# Shaping a minibinder for a gene transfer agent family protein

The target is a gene transfer agent family protein from Sphingomonadaceae, or possibly one domain of it. Its site is mostly helical, with a contribution from strand residues, and mixes hydrophobic, polar and charged side chains.

Target sequence: MQTHLTLDWADGSYDFRLTWSGCAEIERKCNAGIQAVYERVMLAGASTVDVVEIIRQGLLGGKTGLVDEQPVEVKPATANALIARYVTGEDAPPFADSWNVAKAILHTFMVGHEAAQKKRVAEDDLETNGSTPPRSSPTAP

Starting binder, 80 residues: SEEKLEKIALNLINIAAIQGFSVDQQESIIDFLRKRGLSYDIIIKAADEVKDKAKKAGNKKKEKEAKKFKKLVKKIKKND

The binder begins with its first two helices against the target. Every structure and binding change here comes from computer prediction, not measurement. Each mutant is built from the best binder so far, the incumbent, and compared with it.

## 1. Ile15Lys

Is Ile15Lys favourable or unfavourable for binding? Highly unfavourable, the prediction says. In the binder's first helix, Ile15 rests against target Asn100, Lys103 and Ala104, whereas the mutant cannot be placed reliably. Burying a positive charge beside another lysine is probably costly.

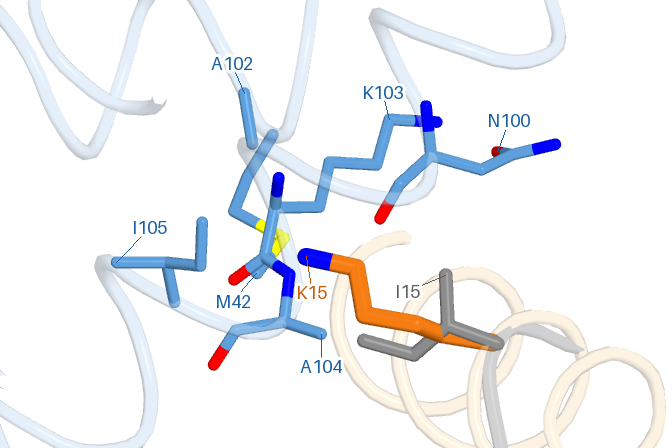
Ile15Lys overlaid on the earlier pose, with the old side chain gray, the new one orange, and target residues including Asn100, Lys103 and Ala104 blue. Throughout, dashed lines are the polar contacts of just the one model drawn; some don't hold up in repeat predictions, and the text doesn't count them.

## 2. Asn11His and Leu12Ile

What do Asn11His and Leu12Ile do to binding? They are predicted to weaken it greatly. Binder Asn11 hydrogen-bonds to the target's Met42 backbone and Lys103, while its neighbour Leu12 lies against target Met42 and His107. No convincing complex remains, and either change of shape could be responsible.

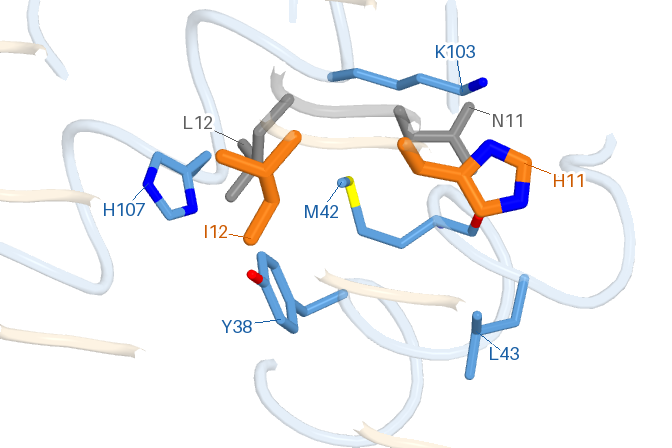
Asn11His and Leu12Ile near target Met42, Lys103 and His107.

## 3. Ile8Ser and Arg36Asn

With Ile8Ser and Arg36Asn, does the binder hold on differently? Yes, its modelled hold is far poorer, and its position becomes uncertain. Ile8 had packed against target Leu43, and Arg36, in the second helix, had formed a salt bridge with target Glu114. Hydrophobic bulk and charge disappear together, so their costs cannot be separated.

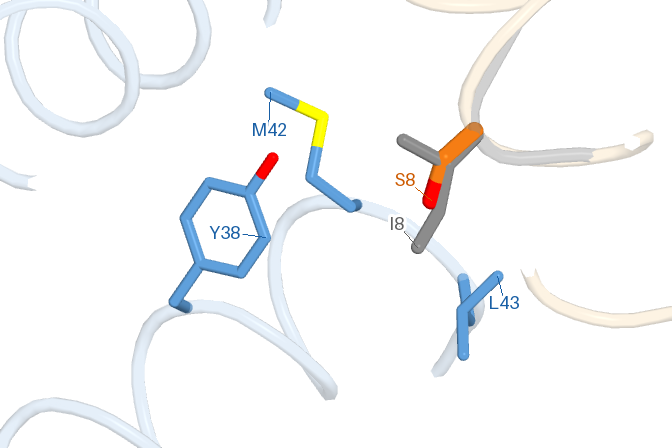
Ile8Ser overlaid on the earlier pose, near target Tyr38, Met42 and Leu43.

## 4. Ile8Leu and Lys68Arg

Do Ile8Leu and Lys68Arg make a weaker binder? No, a stronger one by prediction, and this mutant becomes the incumbent. Leu8 keeps the contact with target Leu43 and adds Met42, while position 68, in the fourth helix, makes no lasting contact either way. Binder Lys4 also gains a salt bridge to target Glu39, and binder Lys7 engages target Leu43. Leucine's branching may fit better, but neither mutation is tested alone.

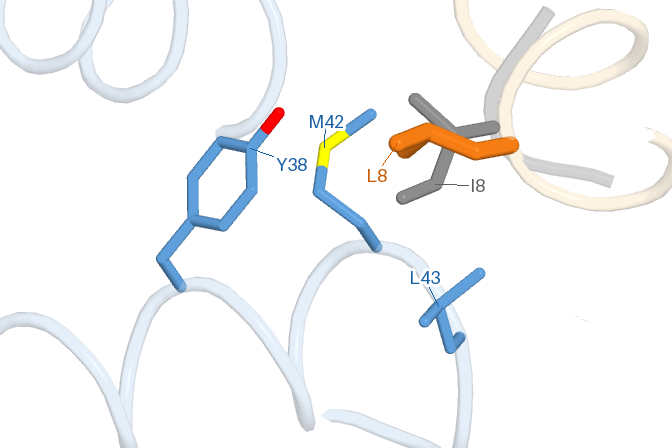
Ile8Leu beside target Tyr38, Met42 and Leu43.

## 5. Phe21Lys

Does Phe21Lys favour or disfavour binding? It strongly disfavours predicted binding, leaving no dependable pose. Phe21, in a binder loop, only grazes target Leu5 and Ala104, which hardly explains so large a loss. The ring may support the binder's own shape, or a charge may be unwelcome there.

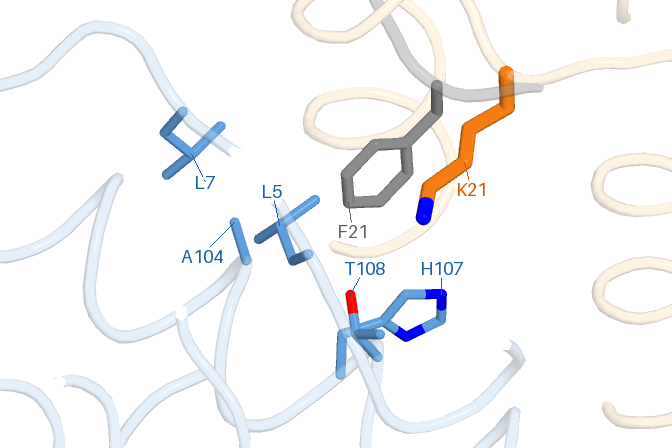
Phe21Lys near target Leu5, Leu7 and Ala104.

## 6. Asp24Glu

How does Asp24Glu affect binding? Predicted binding holds steady, and the incumbent stays. Neither acid makes lasting target contact from this second-helix position. The bridge from binder Lys4 to target Glu39 disappears, suggesting that it contributes little.

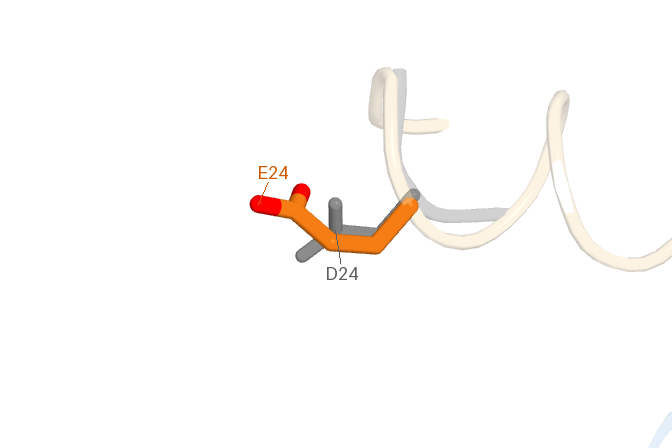
Asp24Glu, with no target residue near enough to draw.

## 7. Phe32Leu

If we swap in Phe32Leu, does the grip change? Yes, the modelled grip is much looser. From the second helix, Phe32 presses on target His107 and Val111, whereas leucine merely brushes Tyr38, His107 and Glu114. The binder's Lys4 salt bridge also goes. This surface seems to need a broad ring, which leucine cannot replace.

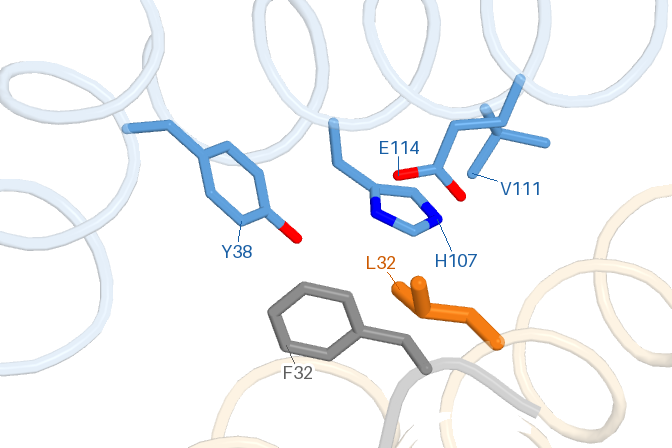
Phe32Leu among target Tyr38, His107, Val111 and Glu114.

## 8. Gln25Glu and Phe32Leu

Is the binder weaker with Gln25Glu and Phe32Leu? Yes, it is predicted to be far weaker. Position 25 skims target Leu5 as before, while Leu32 keeps target Val111 but loses His107. Binder Lys4 lets go of target Glu39 and Leu43. Since Phe32Leu alone is very damaging, we learn only that Glu25 fails to rescue it.

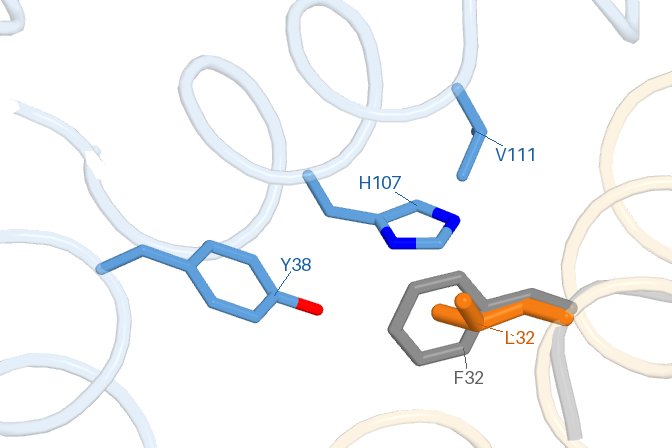
Phe32Leu near target Tyr38, His107 and Val111, with the old binder overlaid on the new pose.

## 9. Lys7Met and Asn11Asp

Are Lys7Met and Asn11Asp favourable or unfavourable? Very unfavourable for computed binding, with no trustworthy placement. In the incumbent, Lys7 and Asn11 hydrogen-bond to the target backbone at Leu43 and Met42, respectively. Neither new side chain normally donates a hydrogen bond, which may matter, though the blame cannot be divided.

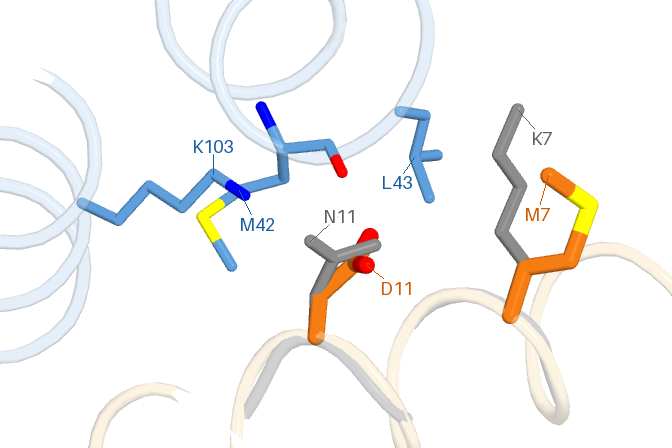
Lys7Met and Asn11Asp overlaid on the earlier pose, near target Met42, Leu43 and Lys103.

## 10. Ile15Tyr

What does Ile15Tyr do to binding? It sharply weakens it in the model. Isoleucine's fit against target Asn100, Lys103 and Ala104 gives way to an uncertain arrangement. Taken with the lysine mutant, this suggests a space suited to a compact hydrophobic side chain.

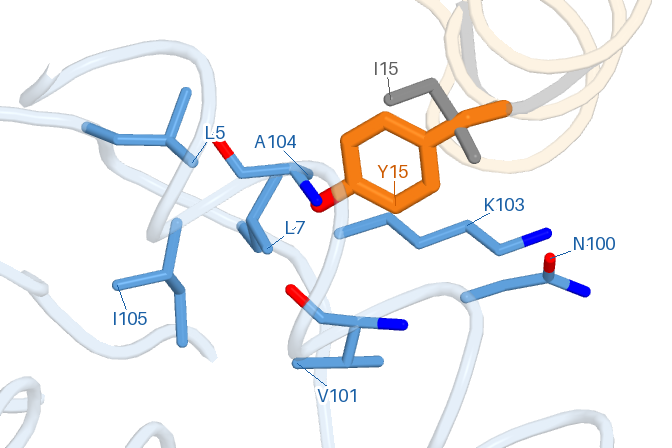
Ile15Tyr overlaid on the earlier pose, near target Asn100, Lys103 and Ala104.

## 11. Gln25Ser

Does Gln25Ser alter the binder's hold? Yes, the predicted hold weakens. Gln25, in the second helix, lightly touches target Leu5; the shorter serine has no consistent partner, and the binder shifts. Glutamine may help set the orientation, although so faint a contact explains little.

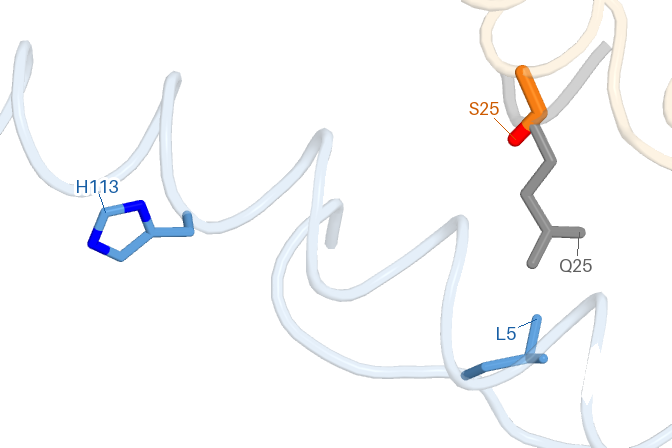
Gln25Ser near target Leu5 and His113.

## 12. Asn14Ile

Would Asn14Ile make this a weaker binder? No, the prediction is about equivalent, and the mutation is not kept. Asn14 just reaches target Asn100 from the first helix, and isoleucine finds no regular contact, so this position appears peripheral.

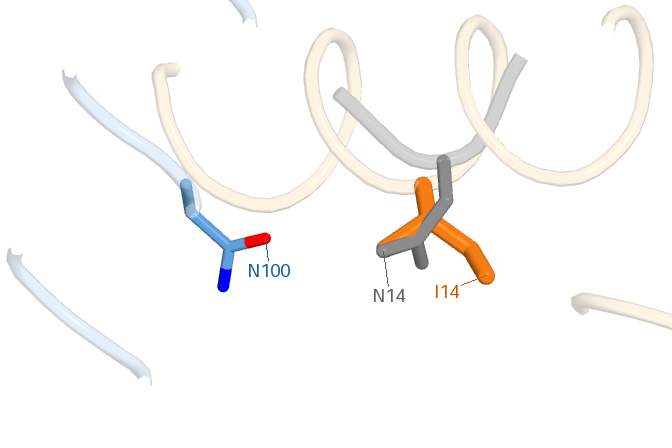
Asn14Ile beside target Asn100.

## 13. Ile29Thr

Does Ile29Thr help or hinder binding? It is predicted to help, and it joins the incumbent. In the second helix, Ile29 scarcely meets target His107, but threonine's hydroxyl hydrogen-bonds to it. Binder Phe32 also gains packing against target Tyr38. Giving the histidine a polar partner plausibly explains the improvement.

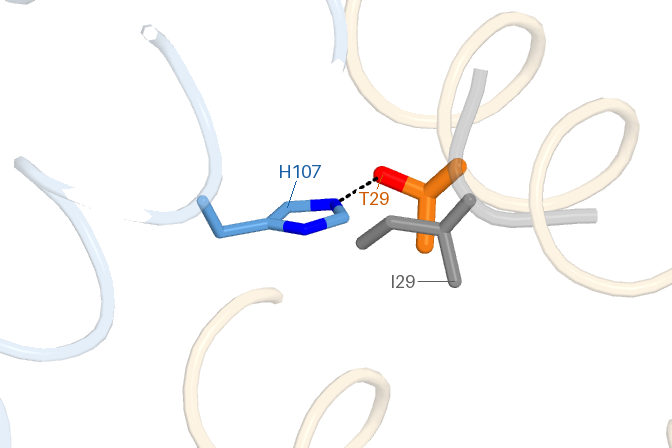
Ile29Thr beside target His107.

## 14. Gln19Phe

What happens to binding with Gln19Phe? Predicted binding strengthens greatly, making this the new incumbent. Late in the first helix, Gln19 leans on target Leu7. Phenylalanine retains that contact and adds target Asn100, Val101 and Ala104. The ring probably covers a largely hydrophobic patch between strand and helix that glutamine leaves open.

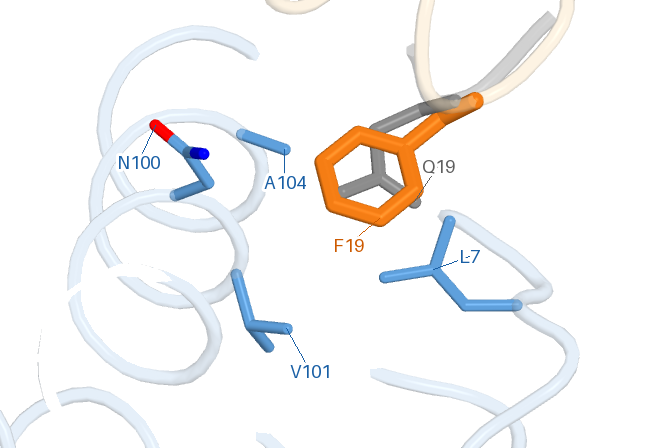
Gln19Phe among target Leu7, Asn100, Val101 and Ala104.

## 15. Asn11Thr

With Asn11Thr, does the binder hold on differently? Not really, by prediction, so Asn11 stays. Threonine preserves the hydrogen bond to the target's Met42 backbone and trades the one to Lys103 for packing against both residues. A small, neutral hydrogen-bonding side chain seems sufficient.

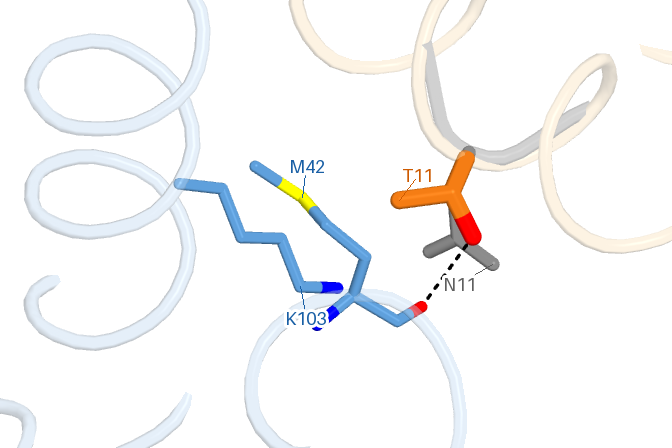
Asn11Thr beside target Met42 and Lys103.

## 16. Lys7Phe

Is the Lys7Phe mutant a weaker binder? No, its computed binding is similar, and the incumbent stands. Phenylalanine loses lysine's hydrogen bond to the backbone of target Leu43 but still lies against that residue. The bond appears dispensable when packing remains.

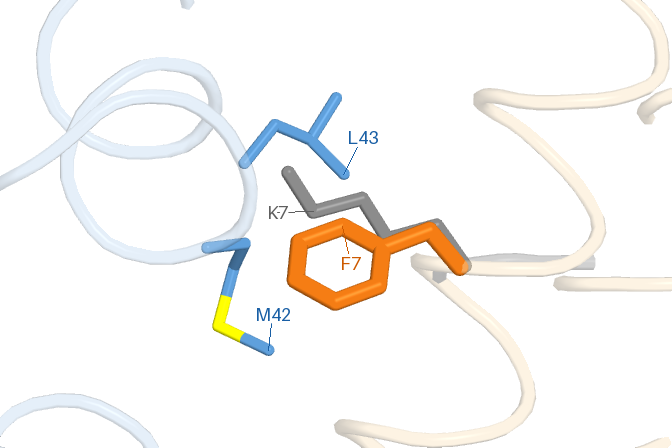
Lys7Phe near target Met42 and Leu43.

## 17. Lys35Asp

Is Lys35Asp favourable or unfavourable? Neither; it looks neutral in the model and is not kept. Lys35, in the second helix, sits near the similarly charged target Lys118. Aspartate forms a salt bridge with that lysine but approaches the negative target Glu114, so attraction and repulsion may cancel.

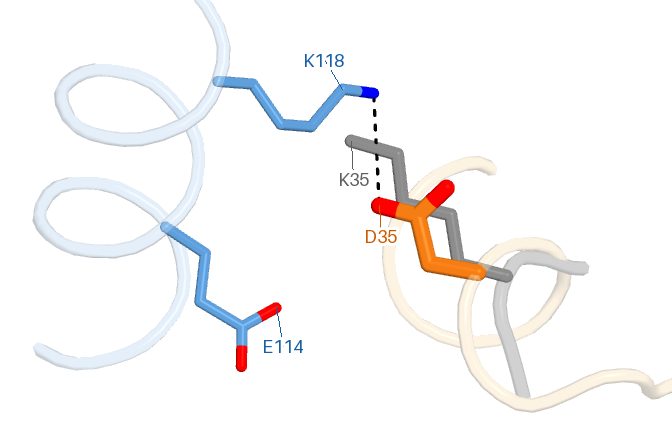
Lys35Asp near target Glu114 and Lys118.

## 18. Ile15Asp and Phe32Lys

What do Ile15Asp and Phe32Lys do to binding? They severely weaken predicted binding, and no reliable complex emerges. Ile15 had nestled against target Asn100, Lys103 and Ala104, and Phe32 against target Tyr38, His107, Val111 and Glu114. Charges probably disrupt these packed regions, though each mutation's share is unknown.

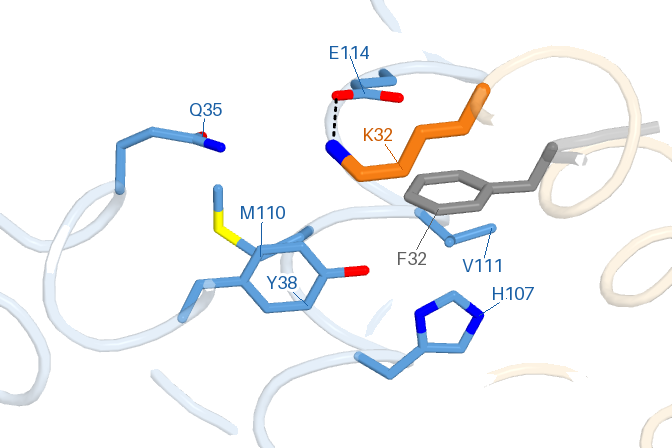
Phe32Lys among target Tyr38, His107, Val111 and Glu114.

## 19. Phe19Tyr

If we swap in Phe19Tyr, does the grip change? The modelled grip is much the same, so Phe19 stays. Both rings cover target Leu7, Asn100, Val101 and Ala104. Tyrosine adds a hydrogen bond to the Val101 backbone, which may only repay the cost of taking its hydroxyl out of water.

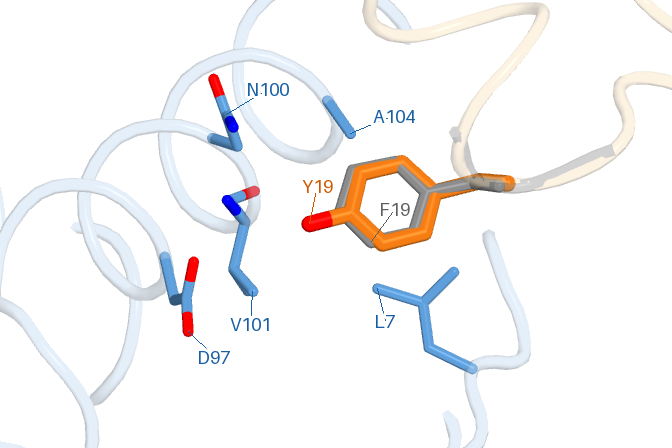
Phe19Tyr among target Leu7, Asn100, Val101 and Ala104.

## What this target wants

The best design carries Ile8Leu, Gln19Phe, Ile29Thr and Lys68Arg, and is predicted to bind far better than the start.

Final sequence: SEEKLEKLALNLINIAAIFGFSVDQQESTIDFLRKRGLSYDIIIKAADEVKDKAKKAGNKKKEKEAKRFKKLVKKIKKND

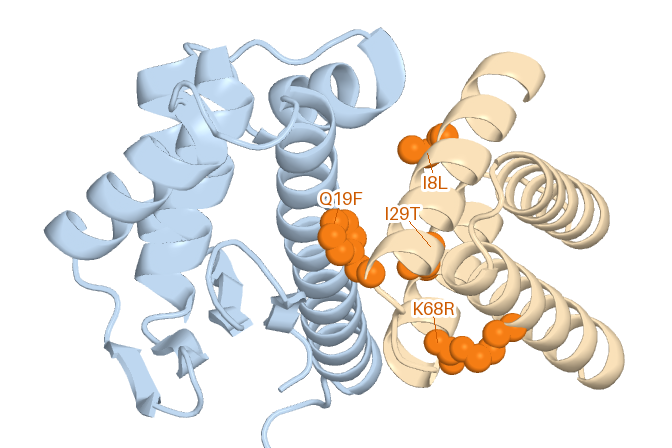
The final complex, with the target pale blue, the binder pale orange and the mutated side chains as orange spheres.

Along the binder's first helix, the predictions favour a compact hydrophobic residue at 15 and an aromatic ring at 19, both against the target surface around Asn100 and Ala104. Leucines at 8 and 12 cover target Met42 in the best design, while asparagine or threonine at 11 bonds to its backbone.

In the second helix, they favour threonine at 29 and phenylalanine at 32, which give target His107 a hydrogen bond and a ring to rest against. Binder Phe21 and Gln25 are worth keeping despite their light contacts. Binder Arg36 pairs with target Glu114, though its value is never isolated.

Binder positions 7, 14, 24 and 35 tolerate the single mutations tried, without gain. The predictions argue against lysine at 15 or 21, a bulky ring at 15, and shrinking the side chain at 25 or 32.